# Mutations in a minibinder against an MmyB-like ligand binding domain

The site on this target, the ligand binding domain of an MmyB-like transcription regulator, poses a mixed chemical problem. Nonpolar and aromatic side chains on a helix and a strand lie among arginines and glutamates, so a binder must cover oily surface while accommodating nearby charges.

Target sequence: MHHTGGPGWRITADTSGHMLLALYLRDVAGLTGAGSPAVSPVVPAVRTADPRQLTANVGGPSALRGEWEQWWADLVRDRPGNAAKLTPPSFSAFTGSPALQRLLQAHFGAAMSWSRARMAEYSKMAQEREAKGKAGLVRELVQDREMELGRAARSFELKLIELPLGEPRAWFVEPDRILMSQTLMDDETTFRSYVQPIVELVV

Starting binder, 73 residues: MSEDKLKFLRAFARVAKSVATGDYSDLEQFEKDIELVEKLVEEDEDGGMKKMVDAWLNNPKLRDGFILEIPAR

Predicted structure:
Amino acid sequence: MHHTGGPGWRITADTSGHMLLALYLRDVAGLTGAGSPAVSPVVPAVRTADPRQLTANVGGPSALRGEWEQWWADLVRDRPGNAAKLTPPSFSAFTGSPALQRLLQAHFGAAMSWSRARMAEYSKMAQEREAKGKAGLVRELVQDREMELGRAARSFELKLIELPLGEPRAWFVEPDRILMSQTLMDDETTFRSYVQPIVELVV
Amino acid sequence: MSEDKLKFLRAFARVAKSVATGDYSDLEQFEKDIELVEKLVEEDEDGGMKKMVDAWLNNPKLRDGFILEIPAR
Repeated sequence: MHHTGGPGWRITADTSGHMLLALYLRDVAGLTGAGSPAVSPVVPAVRTADPRQLTANVGGPSALRGEWEQWWADLVRDRPGNAAKLTPPSFSAFTGSPALQRLLQAHFGAAMSWSRARMAEYSKMAQEREAKGKAGLVRELVQDREMELGRAARSFELKLIELPLGEPRAWFVEPDRILMSQTLMDDETTFRSYVQPIVELVV
Repeated sequence: MSEDKLKFLRAFARVAKSVATGDYSDLEQFEKDIELVEKLVEEDEDGGMKKMVDAWLNNPKLRDGFILEIPAR
């Protein structure tokens, strides 16, 4: 985790183990374009396993998509009480989402292994950025806007959620979250193109 | 975040999504959102709303990355 701030404002950057698990499951089930935001496929790519047989008696891939999309919405909003307990082998907290429950039962072990590797990679990436002094880019955006406006930033919090996605891009989730590819901050021009308008609005 | 900024973001996100997907099935909402965006941009003394609209118009990658979070209820 990394954060920067000033009087009354804070911007944090981190990844999310629960979102990593959800994205693995999206991709293994081939749920192309699912969710809001419909973020890019993960890297390294996840081999698809056709969910039709797995979910045939619980509504099939259509039910799975809807159930996964509700779970994703809950994760993205980070609402209190919405984190379903992931308890193998039954995943009983998911009996209301039976197609998703089947997917969890079938793939949770692989999803956890994949997610742990991605978390380790992110931790190393974040450490290298700190060593290179790249943490100042976000503060520069705020400071430049303060100078342009002739006043201090208003009170705000902005959460940057970095994920192992194949496209160098970001998705703004109102009011206070930006999901982005983990490599975006290493491409200053592209990072600024996505983040600067949001900073200019909230400052 | 101010209430006007939230109204702007939600209206603008709906407009941006419709343009990106070509989905104009709720044309009345789209037109209301355009009018609201234009009004709020005009009223915004800091110019941040205009800057966001201008960035979206000039950056194809931003057009697809703006996400609306409207509660289902």

Nothing here is measured, and all structures and binding outcomes are computed. Each variant is made from the best design so far, the baseline, and compared with it. All mutations are in the binder.

Variant 1. Phenylalanine in place of Leu9 alters a first-helix residue that packs against target Phe172, Glu174 and Leu201. Predicted binding holds steady, and the baseline stays. The ring keeps Phe172 and Glu174 but loses Leu201, which suggests an even trade between nonpolar side chains.

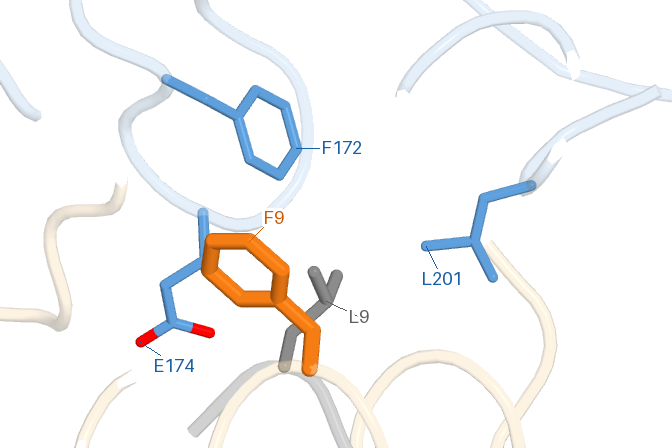
Phenylalanine in place of Leu9 beside target Phe172, Glu174 and Leu201, with the old side chain gray, the new one orange and target residues blue. Only one of the repeated predictions is pictured each time, with dashes for its possible hydrogen bonds; some don't hold up in repeat predictions, and the text doesn't count them.

Variant 2. Leucine in place of Lys51 replaces a third-helix residue that pairs with target Glu148 and lies against Arg145 and Glu200. The variant is predicted to bind about as strongly as the baseline and is not kept. Leucine retains only Glu200. Losing the salt bridge may be offset by removing a positive charge near Arg145.

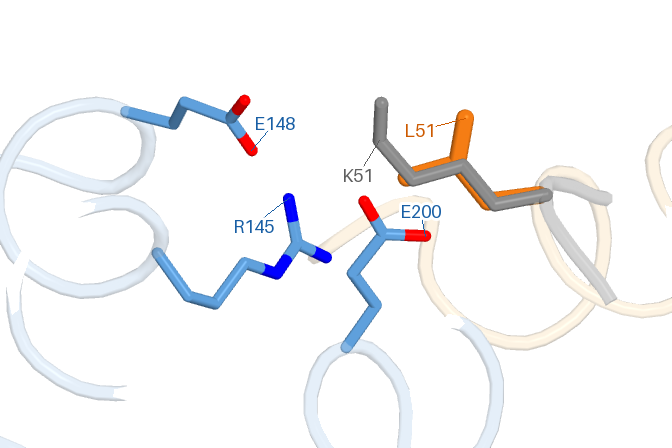
Leucine in place of Lys51, with target Arg145, Glu148 and Glu200.

Variant 3. Glutamine in place of Met1, which rests on target Pro175, accompanies arginine in place of Lys51, the partner of target Glu148. The modelled complex binds far less tightly, and both are dropped. No reliable binding arrangement emerges, so neither contacts nor an individual mutation can be singled out.

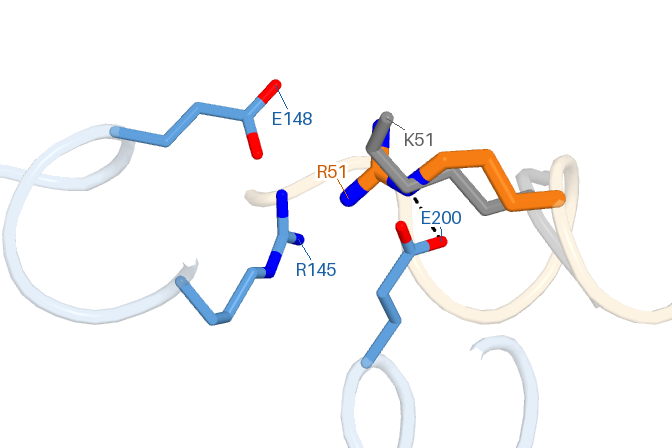
Arginine in place of Lys51, with target Arg145, Glu148 and Glu200.

Variant 4. Proline in place of Leu9 returns to the contact with target Phe172, Glu174 and Leu201. The predicted verdict is severe impairment, so leucine stays. Proline only grazes Leu201, and binder Lys5 loses its packing and hydrogen bond there. Lacking a backbone NH, proline probably distorts the helix as phenylalanine would not.

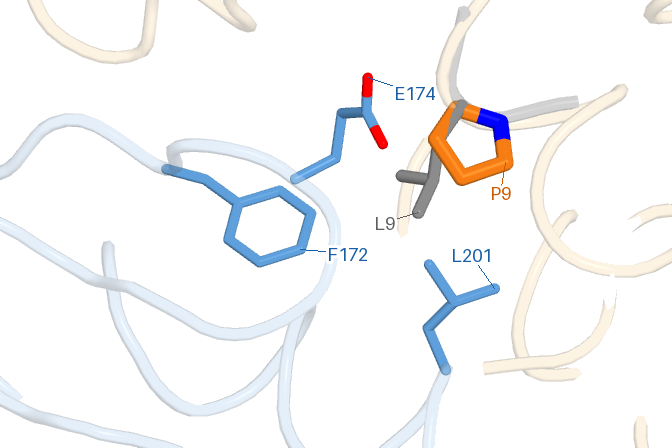
Proline in place of Leu9, with target Phe172, Glu174 and Leu201.

Variant 5. Serine in place of Asp64, whose backbone hydrogen-bonds to target Arg169, comes with leucine in place of Ile67, which packs on target Pro37 and Trp171 and pairs with the Phe172 backbone. The computed hold tightens, and the pair becomes the baseline. Ser64 only brushes Arg169, and Leu67 only brushes Phe172. These contacts do not explain the gain, and neither mutation is tested alone.

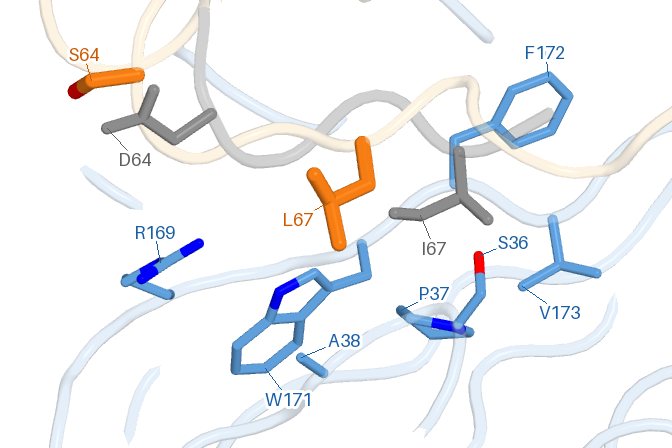
Leucine in place of Ile67 and serine in place of Asp64, with target Pro37, Arg169, Trp171 and Phe172.

Variant 6. The tail receives lysine in place of Leu68, which packs on target Phe172, and histidine in place of Arg73, which skims target Arg77 and Arg79. The pair is neutral for predicted binding and is not kept. Lys68 meets target Val173 but nears the like charge of Arg77, while His73 stays peripheral. The tail may be loose enough to absorb both.

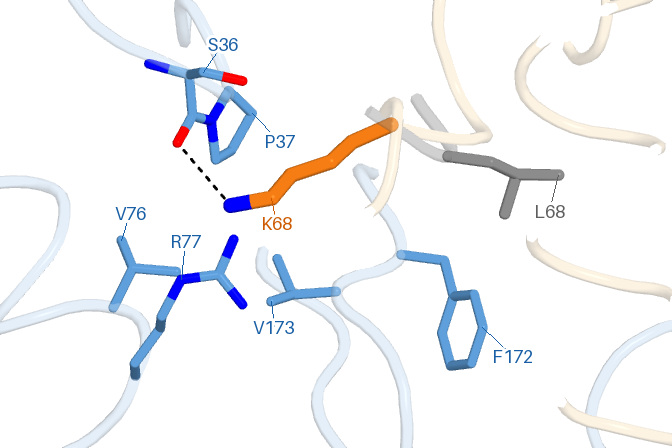
Lysine in place of Leu68, with target Arg77, Phe172 and Val173.

Variant 7. Phenylalanine in place of Leu62 enlarges a fourth-helix residue resting on target Tyr194. Predicted binding improves, and this becomes the baseline. The ring reaches target Pro197 and Ile198, probably covering that nonpolar helix face better. Binder Met49 gains target Leu201 and binder Asn59 bonds to the target Ser193 backbone, while binder Arg10 loses its salt bridge with target Glu174.

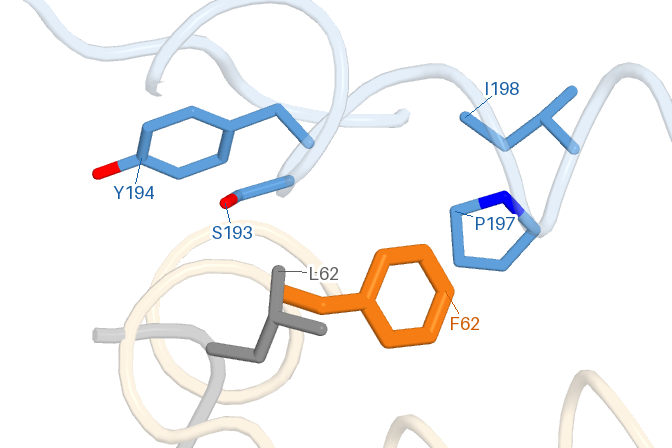
Phenylalanine in place of Leu62, with target Ser193, Tyr194, Pro197 and Ile198.

Variant 8. Alanine in place of Leu68 shortens a tail residue that now only skims target Ser36. The variant seems, by prediction, to bind as strongly as the baseline, which stays. Alanine just reaches target Phe172, so the side chain probably contributes little in this background.

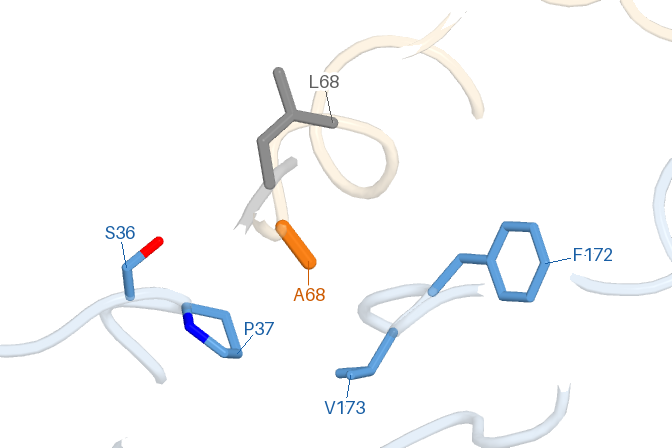
Alanine in place of Leu68, with target Ser36, Pro37, Phe172 and Val173.

Variant 9. Serine in place of Arg10 removes a first-helix charge now in marginal contact with target Glu174. The modelled complex is about as tight as before, and arginine stays. Serine makes no lasting contact, although binder Leu67 gains target Ser36, Pro37 and Phe172. With the salt bridge already gone, there is presumably little to lose.

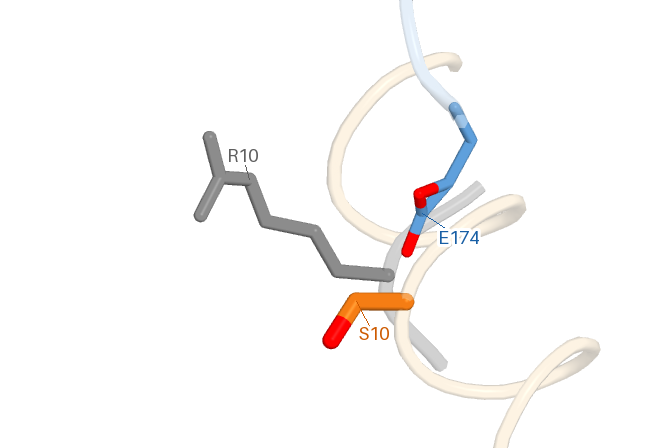
Serine in place of Arg10, with target Glu174.

Variant 10. Serine in place of Gly65 adds a side chain where the fourth helix pairs with the backbone of target Phe172. The predicted verdict is improvement, giving a new baseline. Serine keeps that bond and packs against target Trp171 and Tyr194, plausibly filling a small gap between the rings. The tail also gains hydrogen bonds, from binder Leu67 to target Arg169 and from binder Leu68 to target Ala38.

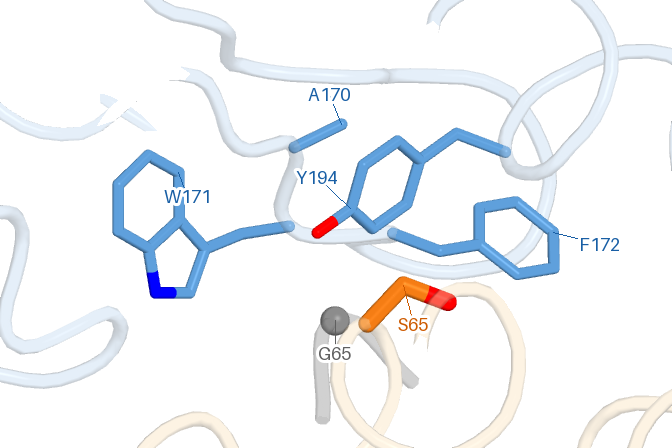
Serine in place of Gly65, with target Ala170, Trp171, Phe172 and Tyr194.

Variant 11. Isoleucine in place of Phe62 replaces the ring now spanning target Tyr194, Pro197 and Ile198. The computed hold is much looser, so phenylalanine stays. Isoleucine only grazes target Ser193 and Tyr194, and the binder shifts, losing contacts with target Pro175, Leu201 and Val202. A shorter, branched side chain apparently cannot cover the same patch.

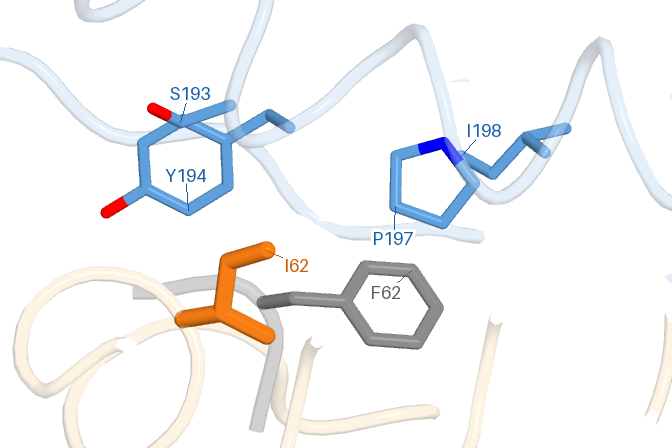
Isoleucine in place of Phe62, with target Ser193, Tyr194, Pro197 and Ile198.

Variant 12. Lysine in place of Ser65, which sits against target Trp171 and Tyr194, comes with isoleucine in place of Leu68, now on target Pro37, Trp171 and Ala38. The pair is a major setback for predicted binding and is dropped. Lys65 forms a salt bridge with target Glu167 but loses the Phe172 backbone bond, and Ile68 moves onto Phe172. Lysine may be too long here, though its effect is not isolated.

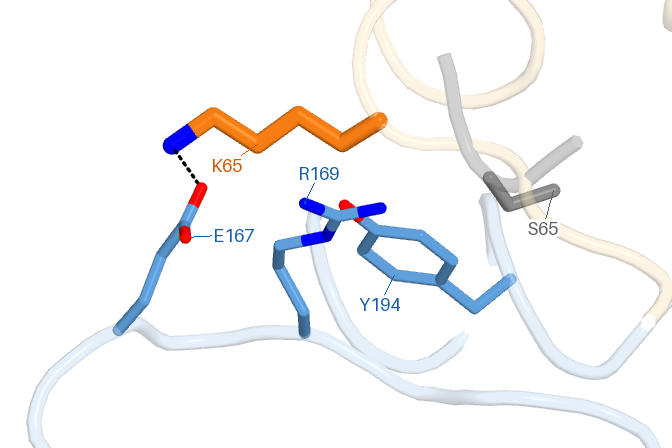
Lysine in place of Ser65, with target Glu167, Arg169 and Tyr194 and the old binder laid onto the new pose.

Variant 13. Methionine in place of Gly48 adds bulk where the third helix lightly touches target Arg145, Glu200 and Leu201. Predicted binding worsens sharply, and glycine stays. The model finds no dependable placement for the binder, perhaps because this close approach leaves no room for a long side chain.

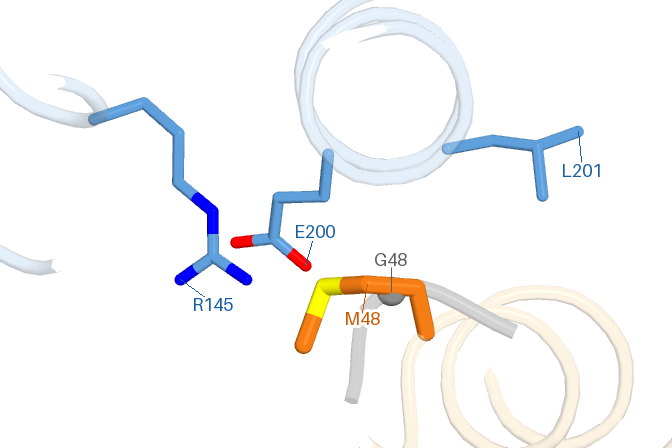
Methionine in place of Gly48, with target Arg145, Glu200 and Leu201.

Variant 14. Asparagine in place of Asp46 neutralizes a loop residue that forms a salt bridge with target Arg151, packs on Leu149 and bonds through its backbone to Arg145. The variant is expected to bind about as strongly as the baseline and is not kept. A hydrogen bond to Arg151 replaces the salt bridge and the other contacts persist, so the charge appears dispensable.

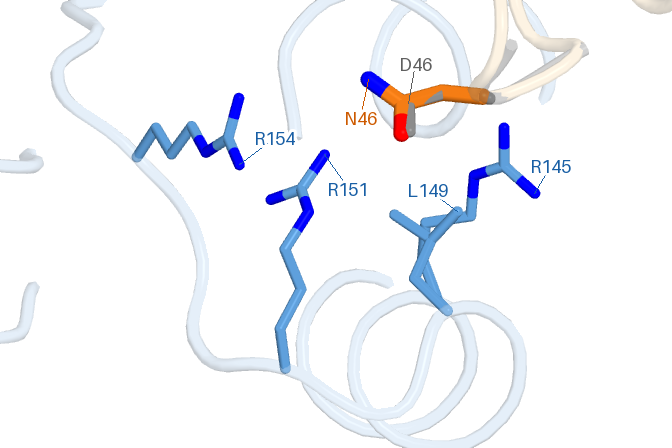
Asparagine in place of Asp46, with target Arg145, Leu149, Arg151 and Arg154.

Variant 15. Threonine in place of Asn59, a loop residue bonded to the target Ser193 backbone, accompanies leucine in place of Phe62, which covers target Tyr194, Pro197 and Ile198. The modelled complex binds far less tightly, and both are dropped. Thr59 has no stable contact, and Leu62 keeps only Tyr194. Losing the ring probably matters, given variants 7 and 11, but threonine may contribute.

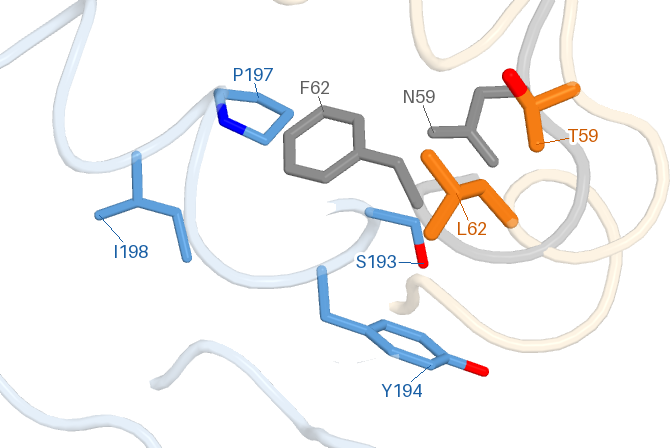
Leucine in place of Phe62 and threonine in place of Asn59, with target Ser193, Tyr194, Pro197 and Ile198.

Variant 16. Phenylalanine in place of Gly48 puts a ring at the light contact with target Arg145, Glu200 and Leu201. The predicted verdict is strong impairment, so glycine stays. As with methionine, no credible complex forms, which again suggests crowding.

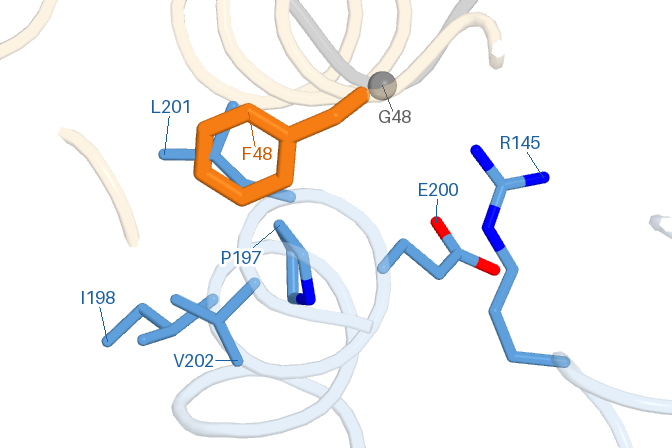
Phenylalanine in place of Gly48, laid onto the earlier design's pose, with target Arg145, Glu200 and Leu201 among the residues drawn.

Variant 17. Tyrosine in place of Met52 alters a third-helix residue packed on target Ile198 and Leu201. The computed hold is neither tighter nor looser, and methionine stays. Tyrosine adds target Phe172 and Pro197, but binder Phe62 loses target Tyr194 and binder Phe66 loses Phe172. The ring seems to gain surface at its neighbors' expense.

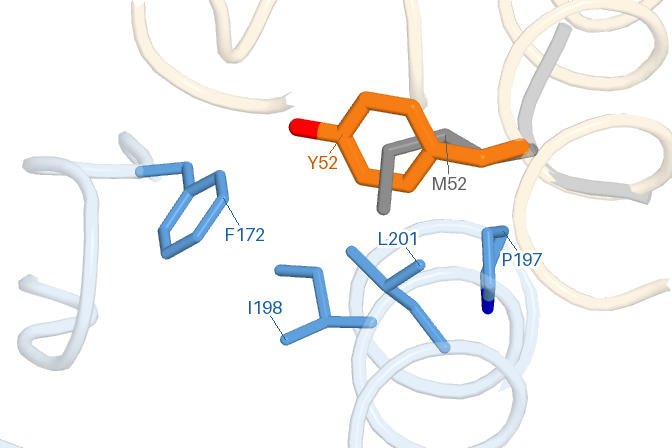
Tyrosine in place of Met52, with target Phe172, Pro197, Ile198 and Leu201.

Variant 18. Arginine in place of Phe8 introduces a charge where the first helix packs on target Leu201. It is a large setback for predicted binding and is not kept. Arginine scarcely reaches Leu201, and binder Met52 loses target Ile198. A charged group probably suits this nonpolar cluster poorly.

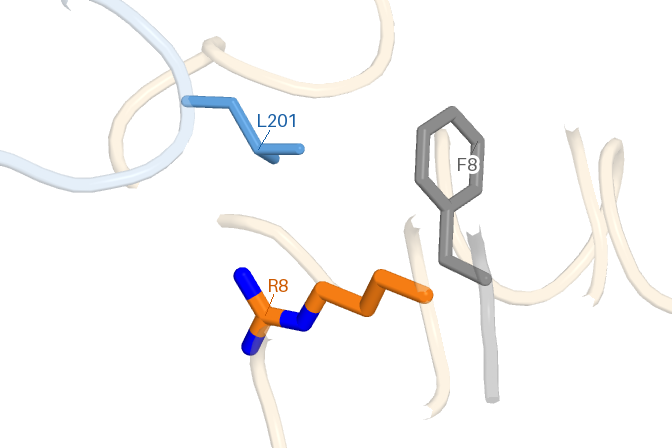
Arginine in place of Phe8, with target Leu201.

The best design overall is variant 10, carrying Phe62, Ser64, Ser65 and Leu67. It is predicted to bind far better than the starting binder, with a confidently modelled interface.

Final sequence: MSEDKLKFLRAFARVAKSVATGDYSDLEQFEKDIELVEKLVEEDEDGGMKKMVDAWLNNPKFRSSFLLEIPAR

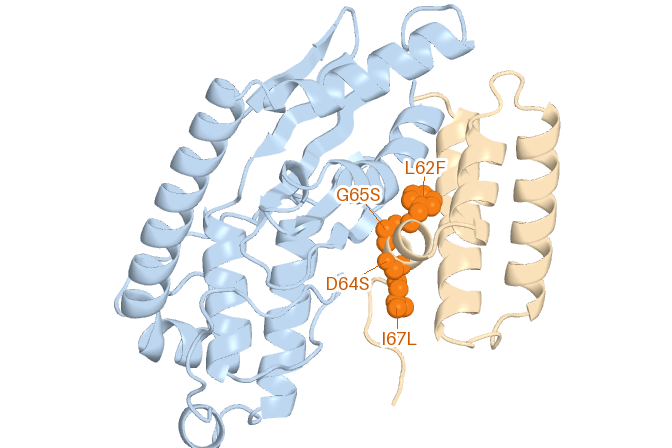
The whole final complex, with the target pale blue, the binder pale orange and side chains that differ from the start as orange spheres.

The predictions favor nonpolar coverage of target Phe172, Tyr194, Pro197, Ile198 and Leu201. At binder position 62 they favor an aromatic ring over leucine or isoleucine. Phe8, Leu9 and Met52 of the binder surround target Leu201, and larger rings at 9 or 52 are tolerated without gain. At binder position 65 they favor a small serine that meets target Trp171 and Tyr194 while keeping the backbone bond to Phe172. Ser64 and Leu67 are supported only as a pair. The charges at binder positions 10, 46 and 51 each appear replaceable. The predictions argue against bulk at binder Gly48, proline at 9 and arginine at 8, and against a new salt bridge at 65 when it comes with the loss of that backbone bond.